# Minibinder design against an Activator of Hsp90 ATPase homologue

The target is a bacterial Activator of Hsp90 ATPase homologue 1/2-like C-terminal domain-containing protein.

Target sequence: MTEGFVSAWPAAQLDKEVIVTRVVAAGLDRAFAAWADPAQIVQWFGPEGFTLDTHEIDIRPGGRWRFDMIAPDGTAFSNRITFLRIEPSRLIEADHGTDADDDPDRFRLLVTFDAQDNGKTVVTLRQMHPTPERRGIVIGFGAVEFGGQTLDKLARHVER

Starting binder: DKIEEMLELVEELRELKRKKASKKKYDEVMRKMRKLKKEIIEDSGYGNFFAMLMTWAMIELEK

Structure prediction before any mutation:
């Protein structure tokens, strides 16, 4: 049991969580930088076929990433990630939702980075949704597969 | 509610793909989904994660 996992959220919240994991063929610092460097995350974040239009990005505790995710047909979806806790090469904790203050569907995001003996990194993306019902809705639309595509893009980015 | 209705249509379309149903049946469900997506976006003002995820899911189902 890792301290990062336990310290991040209450143990009784598993019925609200979506968890996606990916092993990437890159060292710990490179995998972390892909998330923590504003010039990098804007290149790969999001599922296949979507592009990003960044309005504001400040990756530090209390900073925000405000951006549009743009579908292939040009439809833009506003997003805001507010960074809460950043521990270099260990974790990033954030709050993700629409770029609006009153979004009741906003969820907590925790990204953890764990080195393997073979020089690779395990990247775990955890989302904690406000209710089990909201978790069920996002899973029903394919949130696990959506997150999997995002982490596949991360892998391609860091393994180049 | 419209989100629940959309989830039912998504599952219906997944089932039609699994059983290799006719293109006509597939296109009929897809037409319903496009209309409902428009209603969800216009009605609620959704610029939120659900609308984005729903759009992504429909794109995946078209493949």
């Amino acid at each position: 049991m890792t301290e990062g996992f336990v310290s991040a959220w209450p143990a009784a919240q598993l019925d609200k969580e979506v968890i996606v994991t990916r092993v990437v063929a890159a060292g710990l610092d490179r995998a972390f930088a892909a998330w923590a460097d504003p010039a990098q995350i804007v290149q790969w974040f999001g599922p296949e076929g979507f592009t990003l239009d960044t309005h504001e990005i400040d990756i530090r505790p209390g900073g925000r990433w405000r951006f549009d995710m743009i579908a292939p047909d040009g439809t833009a979806f506003s997003n805001r990630i507010t960074f809460l806790r950043i521990e270099p090469s260990r974790l990033i904790e954030a709050d993700h939702g629409t770029d609006a203050d009153d979004d009741p569907d906003r969820f907590r995001l925790l990204v953890t980075f764990d080195a393997q003996d073979n020089g690779k990194t395990v990247v775990t993306l955890r989302q904690m949704h406000p209710t089990p019902e909201r978790r069920g809705i996002v899973i029903g639309f394919g949130a696990v597969e959506f997150g999997g595509q995002t982490l596949d893009k991360l892998a391609r980015h860091v393994e180049r | 509610d419209k989100i629940e209705e959309m989830l039912e249509l998504v599952e219906e379309l997944r089932e039609l793909k699994r059983k290799k149903a006719s293109k006509k049946k597939y296109d009929e469900v897809m037409r319903k989904m496009r209309k409902l997506k428009k209603e969800i976006i216009e009605d609620s003002g959704y610029g939120n994660f659900f609308a984005m995820l729903m759009t992504w899911a429909m794109i995946e189902l078209e493949k």

Every structure and every statement about binding below comes from computation, and none has been measured experimentally.

## Helix 3 and its flanking contacts

The first mutant carries E60L, in binder helix 3. Predicted affinity is far lower than for the parent sequence, meaning the best design so far. E60 hydrogen-bonds to target Q149, whereas leucine has no polar group and only grazes it. Binder A57 also loses target F141. The position appears to need a hydrogen-bonding partner for the glutamine.

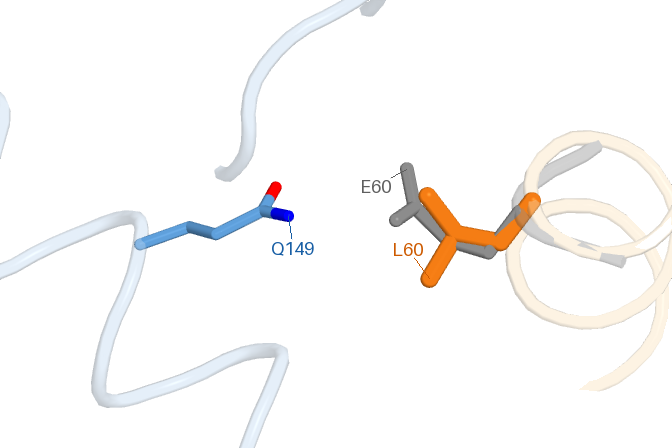
E60L beside target Q149, with the old side chain in gray, the new one in orange and target residues in blue. In every panel, a dashed line is a polar contact in that particular model; only those that persist from model to model count as bonds in the text.

The next mutant combines R14M in helix 1, G47S in the loop before helix 3, and I59L in helix 3. Predicted binding is reduced. Methionine cannot reproduce the hydrogen bond from R14 to the backbone of target G140, and it finds no lasting partner. S47 meets target D105, and L59 keeps the isoleucine's contacts with target F50 and P72. The lost bond is a plausible cause, but it is not tested alone.

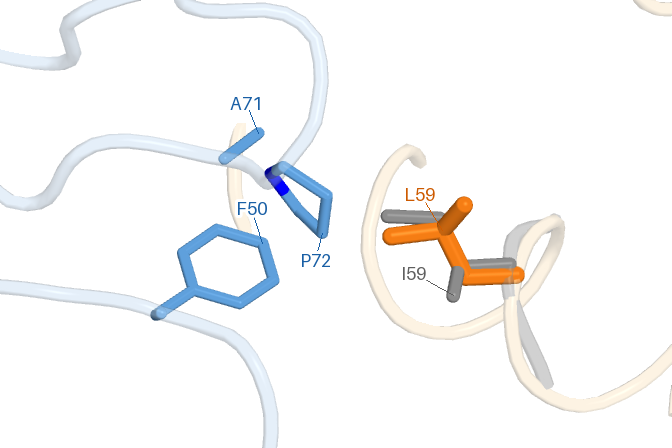
I59L with target F50, A71 and P72.

With L53A, in helix 3, predicted binding is essentially unchanged. Leucine lies against target V138, F141, A143 and F146, while alanine reaches only F141. Elsewhere, binder K37 gains a salt bridge to target D73, and binder N48 meets target F77. These gains may offset the loss, or leucine's bulk may simply be unnecessary. The parent sequence stays.

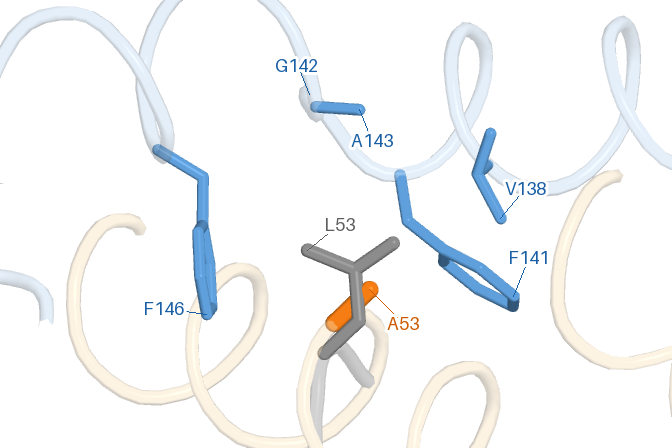
L53A with target V138, F141, G142, A143 and F146.

## Helix 1 and the aromatic surface

Making V10I and R14I in helix 1, together with A51W in helix 3, sharply decreases predicted affinity. I10 still touches target F141 and W51 still touches target F77, but I14 gives up the hydrogen bond to target G140. Binder Y46 gains target R134, while binder L7, F50 and M52 lose target I137, V138 and F146, respectively. Such scattered losses suggest that the added bulk shifts the binder.

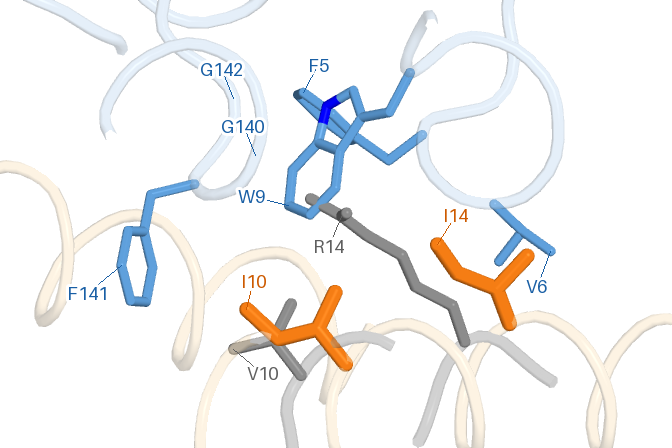
V10I and R14I near target F5, G140, F141 and G142.

The single replacement L7M, in helix 1, lowers predicted affinity. Methionine keeps target I137 and F141 but loses G140, and binder M52 slips away from target F146. Both side chains are hydrophobic, so the likely difference is shape: branched leucine may cover this patch of target helix better.

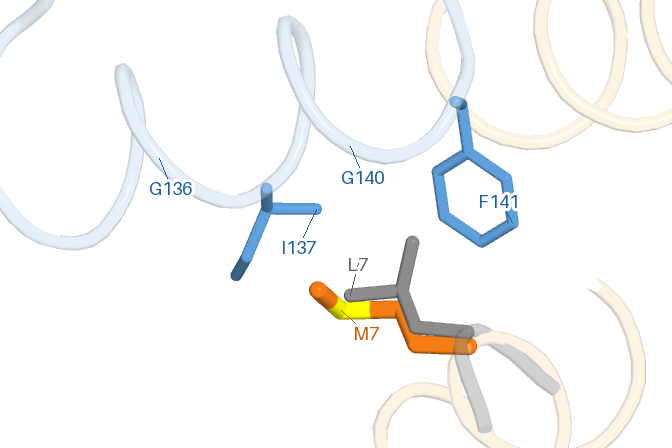
L7M with target G136, I137, G140 and F141.

Another mutant joins I3L and L7F in helix 1 to M52L in helix 3, and predicted binding is reduced. L3 only brushes target I137, which isoleucine contacts firmly. F7 retains its predecessor's partners, as does L52 with target F50, M69, F77 and F146. The looser contact at position 3 may matter, though the three effects cannot be separated.

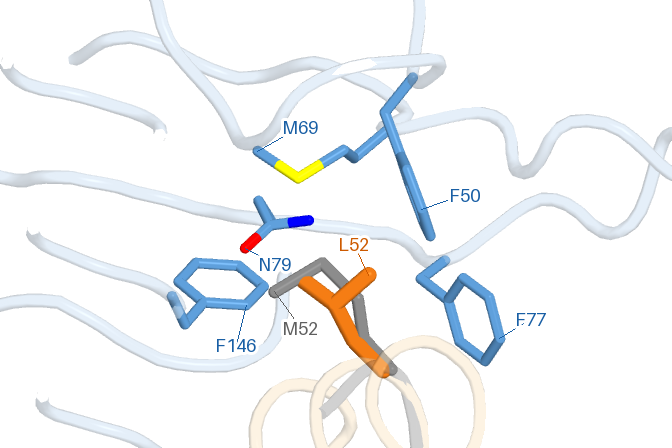
M52L with target F50, M69, F77, N79 and F146.

Predicted affinity decreases with V10S, in helix 1. Valine rests on the ring of target F141, which the smaller, polar serine hardly reaches. This points to a need for nonpolar contact at position 10.

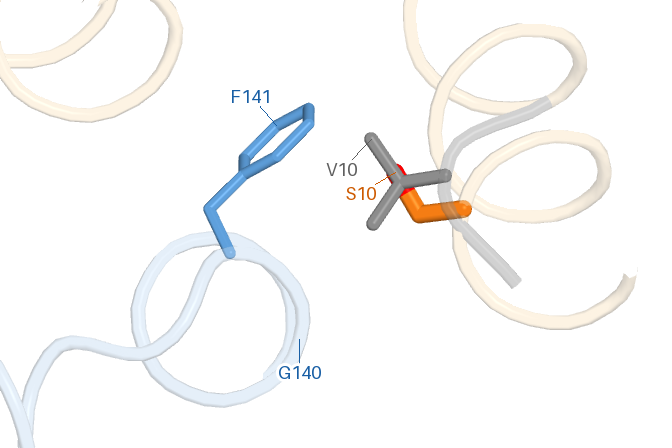
V10S beside target G140 and F141.

## The core of helix 3 and the preceding loop

F50V and M52I, both in binder helix 3, give higher predicted affinity. V50 keeps target D105 and I137, releases R134 and V138, and adds F141. I52 holds target M69, F77 and F146 but leaves target F50. Binder K37 forms a salt bridge with target D73 and binder F49 reaches target H129, while binder L53 and A57 lose F141. Compact, branched side chains may seat the helix better, though neither replacement can take the credit alone. This mutant becomes the parent sequence.

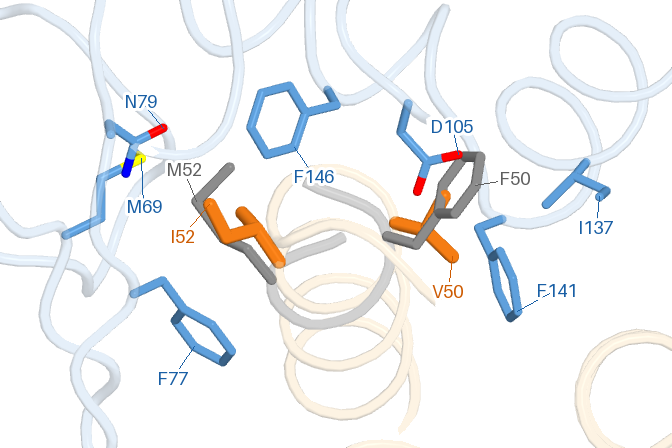
M52I and F50V with target M69, F77, D105, I137, F141 and F146.

Pairing Y46W in the loop with I52Q in helix 3 reduces predicted binding. Y46 has only a marginal contact with target P104, and tryptophan makes no stable one. Q52 stays against target M69 and F77 and hydrogen-bonds to N79, but loses F146. A polar amide may be a poor exchange for hydrocarbon in this largely nonpolar pocket, even with a new hydrogen bond.

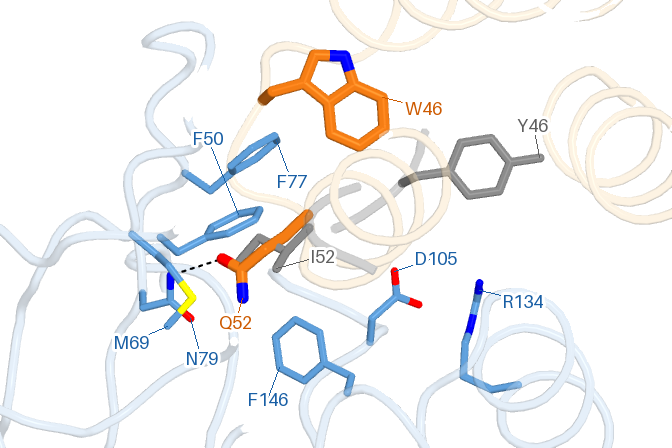
I52Q and Y46W with target M69, F77, N79, R134 and F146.

For N48A with M54Y, both in helix 3, predicted affinity is much lower. In the parent sequence, N48 hydrogen-bonds to the backbone of target S78 and touches F77 and T98, while M54 lies on target F141. Alanine cannot make that side-chain bond, and tyrosine might crowd F141. The mutant cannot be placed reliably on the target, so these ideas remain conjecture.

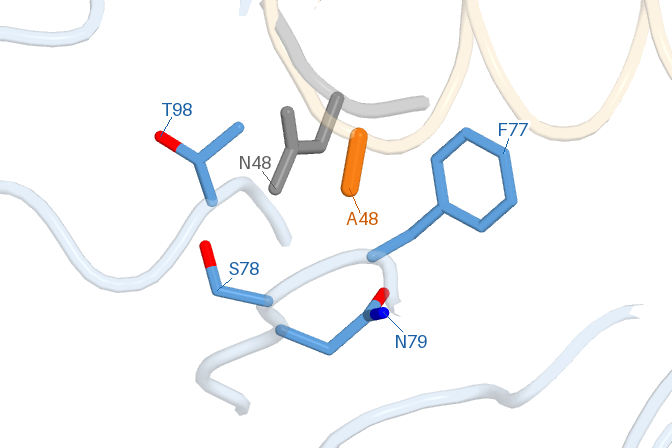
N48A with target F77, S78, N79 and T98.

T55S, in helix 3, leaves predicted binding about the same. Serine contacts target F77 just as threonine does, so the extra methyl group seems to contribute little. The parent sequence keeps threonine.

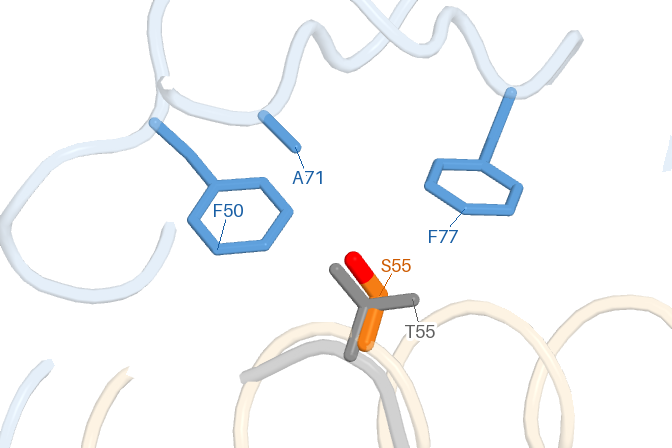
T55S with target F50, A71 and F77.

The helix 3 replacements N48K and F49Y greatly reduce predicted binding. Binder F49 normally nestles among target F107, H129, V138 and F146, next to the bond from N48 to target S78. Tyrosine would bring a hydroxyl into that mostly hydrophobic site, and lysine would add length and charge beside it. The modelled placement is too uncertain to show whether either is responsible.

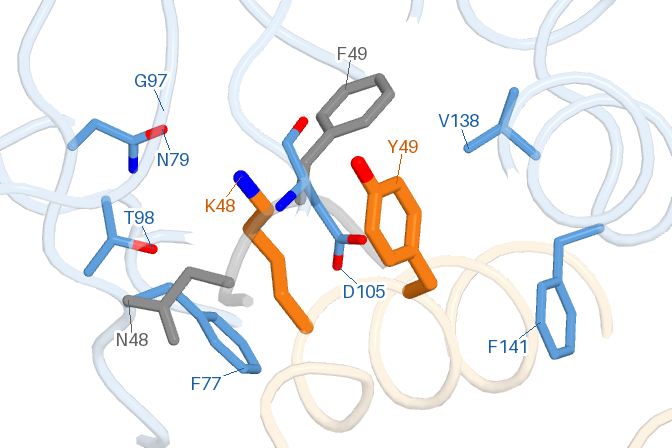
F49Y and N48K overlaid on the parent's pose, with target F77, N79, T98, D105, V138 and F141.

Predicted binding is effectively unchanged by the loop replacements Y46Q and G47N. Both original residues merely skim the target loop around P104. Q46 now meets target F77, and N47 lightly touches target T98. The binder loop seems to tolerate these polar side chains without benefit, and neither is kept.

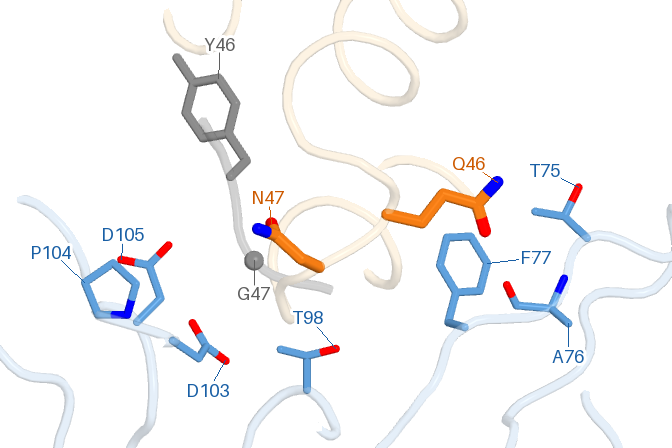
G47N and Y46Q with target F77, T98, D103, P104 and D105.

With L53V, in helix 3, predicted affinity increases. Valine keeps target A143 and F146 and exchanges V138 for F141 and G142, while binder A57 regains F141. Since alanine was tolerated here in an earlier background, a long side chain appears unnecessary. Valine may let the helices approach closely while still filling the space between them. It joins the parent sequence.

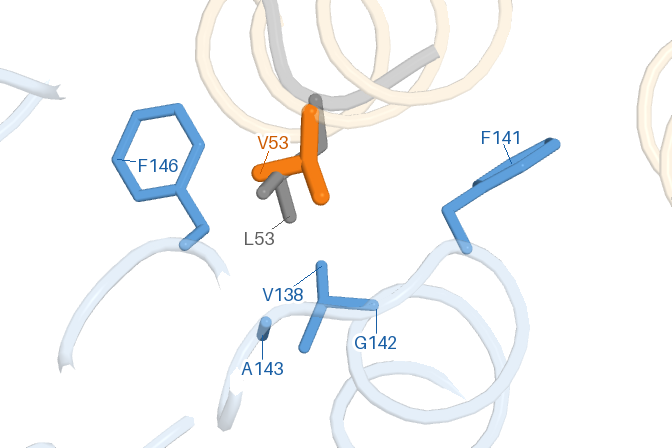
L53V with target V138, F141, G142, A143 and F146.

## The two ends of helix 3

A mutant with L7V in helix 1, plus N48H and V50F in helix 3, has lower predicted affinity. H48 keeps the bond to target S78 and adds hydrogen bonds with N79 and D103, and the backbone of binder F50 bonds to target D105. However, V7 loses target I137 and G140, binder I3 loses target F141, and binder A51 loses target F77. The new polar contacts apparently do not compensate for weaker hydrophobic packing.

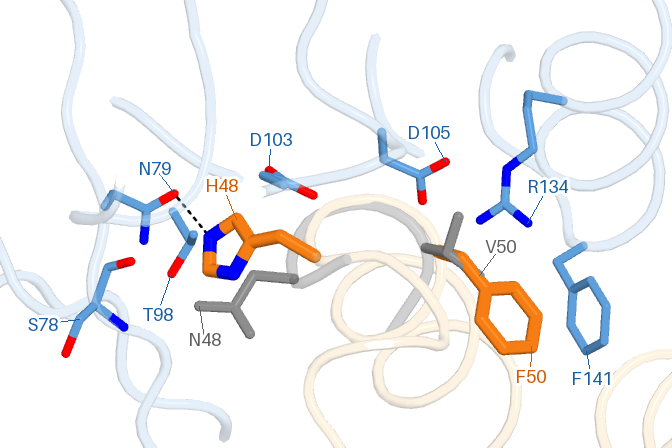
N48H and V50F with target S78, N79, T98, D103, D105 and F141.

Predicted affinity is far lower when V10F in helix 1 accompanies A51V and W56A in helix 3. F10 and V51 keep their respective target partners, F141 and F77. A56 still touches target P47, F50 and F146, but loses G142, E145 and Q149, including the tryptophan's hydrogen bond to Q149. Binder R14 and K37 also lose hydrogen bonds, to target F141 and T75. Removing the large indole ring is the likeliest cause, though it is not isolated.

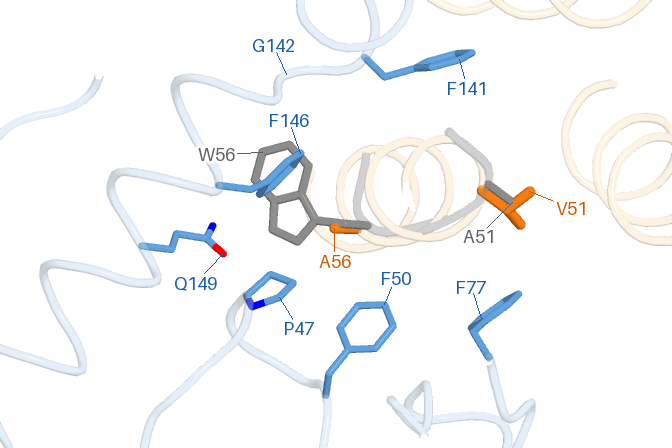
W56A and A51V with target P47, F50, F77, F141, F146 and Q149.

K25E in helix 2 and N48L in helix 3 leave predicted binding roughly unchanged. Position 25 has no persistent contact in either form. L48 gives up the bond to target S78 but lies against F77, N79, G97 and T98, and its backbone bonds to D103. The S78 bond therefore looks replaceable when other contacts take over. Neither replacement is carried forward.

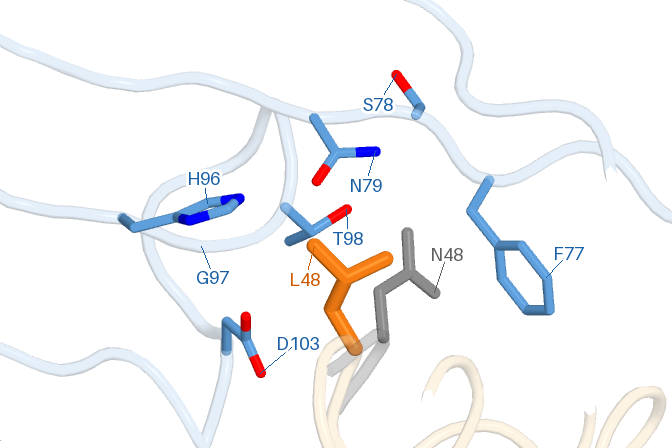
N48L with target F77, S78, N79, G97, T98 and D103.

Combining L13M in helix 1, G47P in the loop and A51K in helix 3 improves predicted binding. Position 13 stays clear of the target. Binder P47 trades glycine's backbone hydrogen bond to target D105 for packing against D105 and R134. K51 maintains contact with target F77, and binder I41 gains target T75. Proline may stiffen the entry to helix 3, and lysine's aliphatic stem may suit the aromatic ring, but their shares are unknown. All three enter the parent sequence.

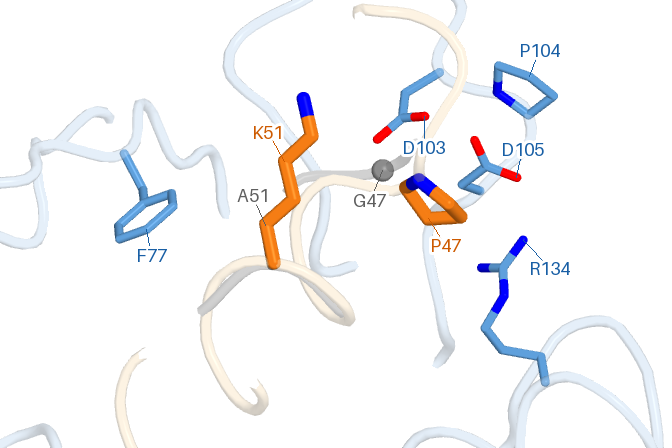
G47P and A51K with target F77, D103, P104, D105 and R134.

With P47N in the binder loop and W56L in helix 3, predicted affinity decreases. N47 keeps target D105 and R134 and adds a hydrogen bond to R134. L56, like alanine before it, holds target P47, F50 and F146 but loses G142, E145 and the bond to Q149. Binder K37 and I41 also leave target T75. The pattern again suggests that tryptophan matters, although losing proline may contribute.

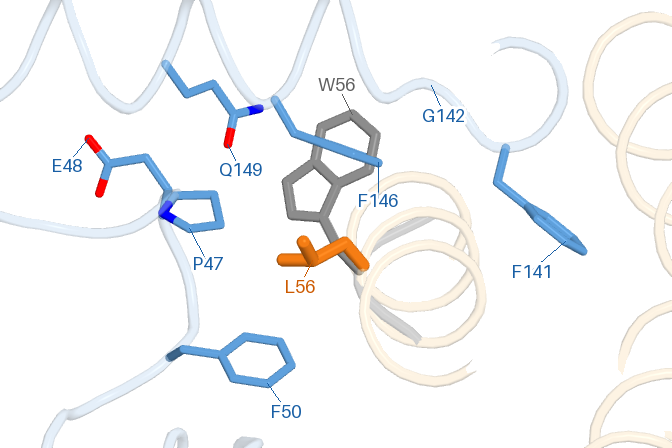
W56L with target P47, F50, F141, G142, F146 and Q149.

## What the target asks of a binder

The best design carries L13M, G47P, F50V, A51K, M52I and L53V. Its predicted affinity is far higher than that of the starting binder, and its interface is modelled with confidence.

Final binder: DKIEEMLELVEEMRELKRKKASKKKYDEVMRKMRKLKKEIIEDSGYPNFVKIVMTWAMIELEK

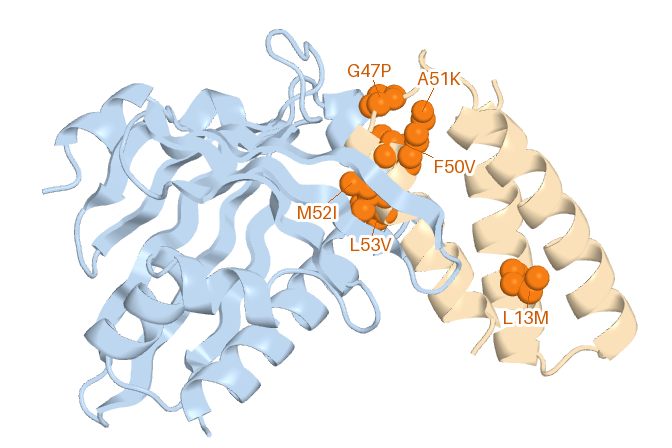
The whole final complex, with the target in pale blue, the binder in pale orange and side chains that differ from the start as orange spheres.

The predictions favor a hydrophobic core on binder helix 3. F49 occupies the site around target F107, V138 and F146, and I52 lies against target M69, F77 and F146. Compact valines at positions 50 and 53 meet the target surface around F141. W56 combines a broad aromatic face with a hydrogen bond to target Q149, which binder E60 also engages. Of these choices, only V53 and E60 are supported by single replacements.

On helix 1, the predictions favor leucine at position 7 and valine at position 10 against target F141, with I3 reaching target I137 and R14 bonding to the target backbone. At the rim, the best design sets proline 47 against target D105 and R134, and K37 opposite target D73. Positions 46, 48 and 55 accept some substitutions.

The clearest replacements to avoid are those that remove the polar group at position 60, make position 10 small and polar, or put methionine at position 7. Evidence from combined mutants also argues against shrinking W56, removing R14, or adding polar groups at positions 49 and 52. Across these predictions, a close hydrophobic fit that preserves the bonds to target Q149 and G140 fares better than extra bulk or extra hydrogen bonds.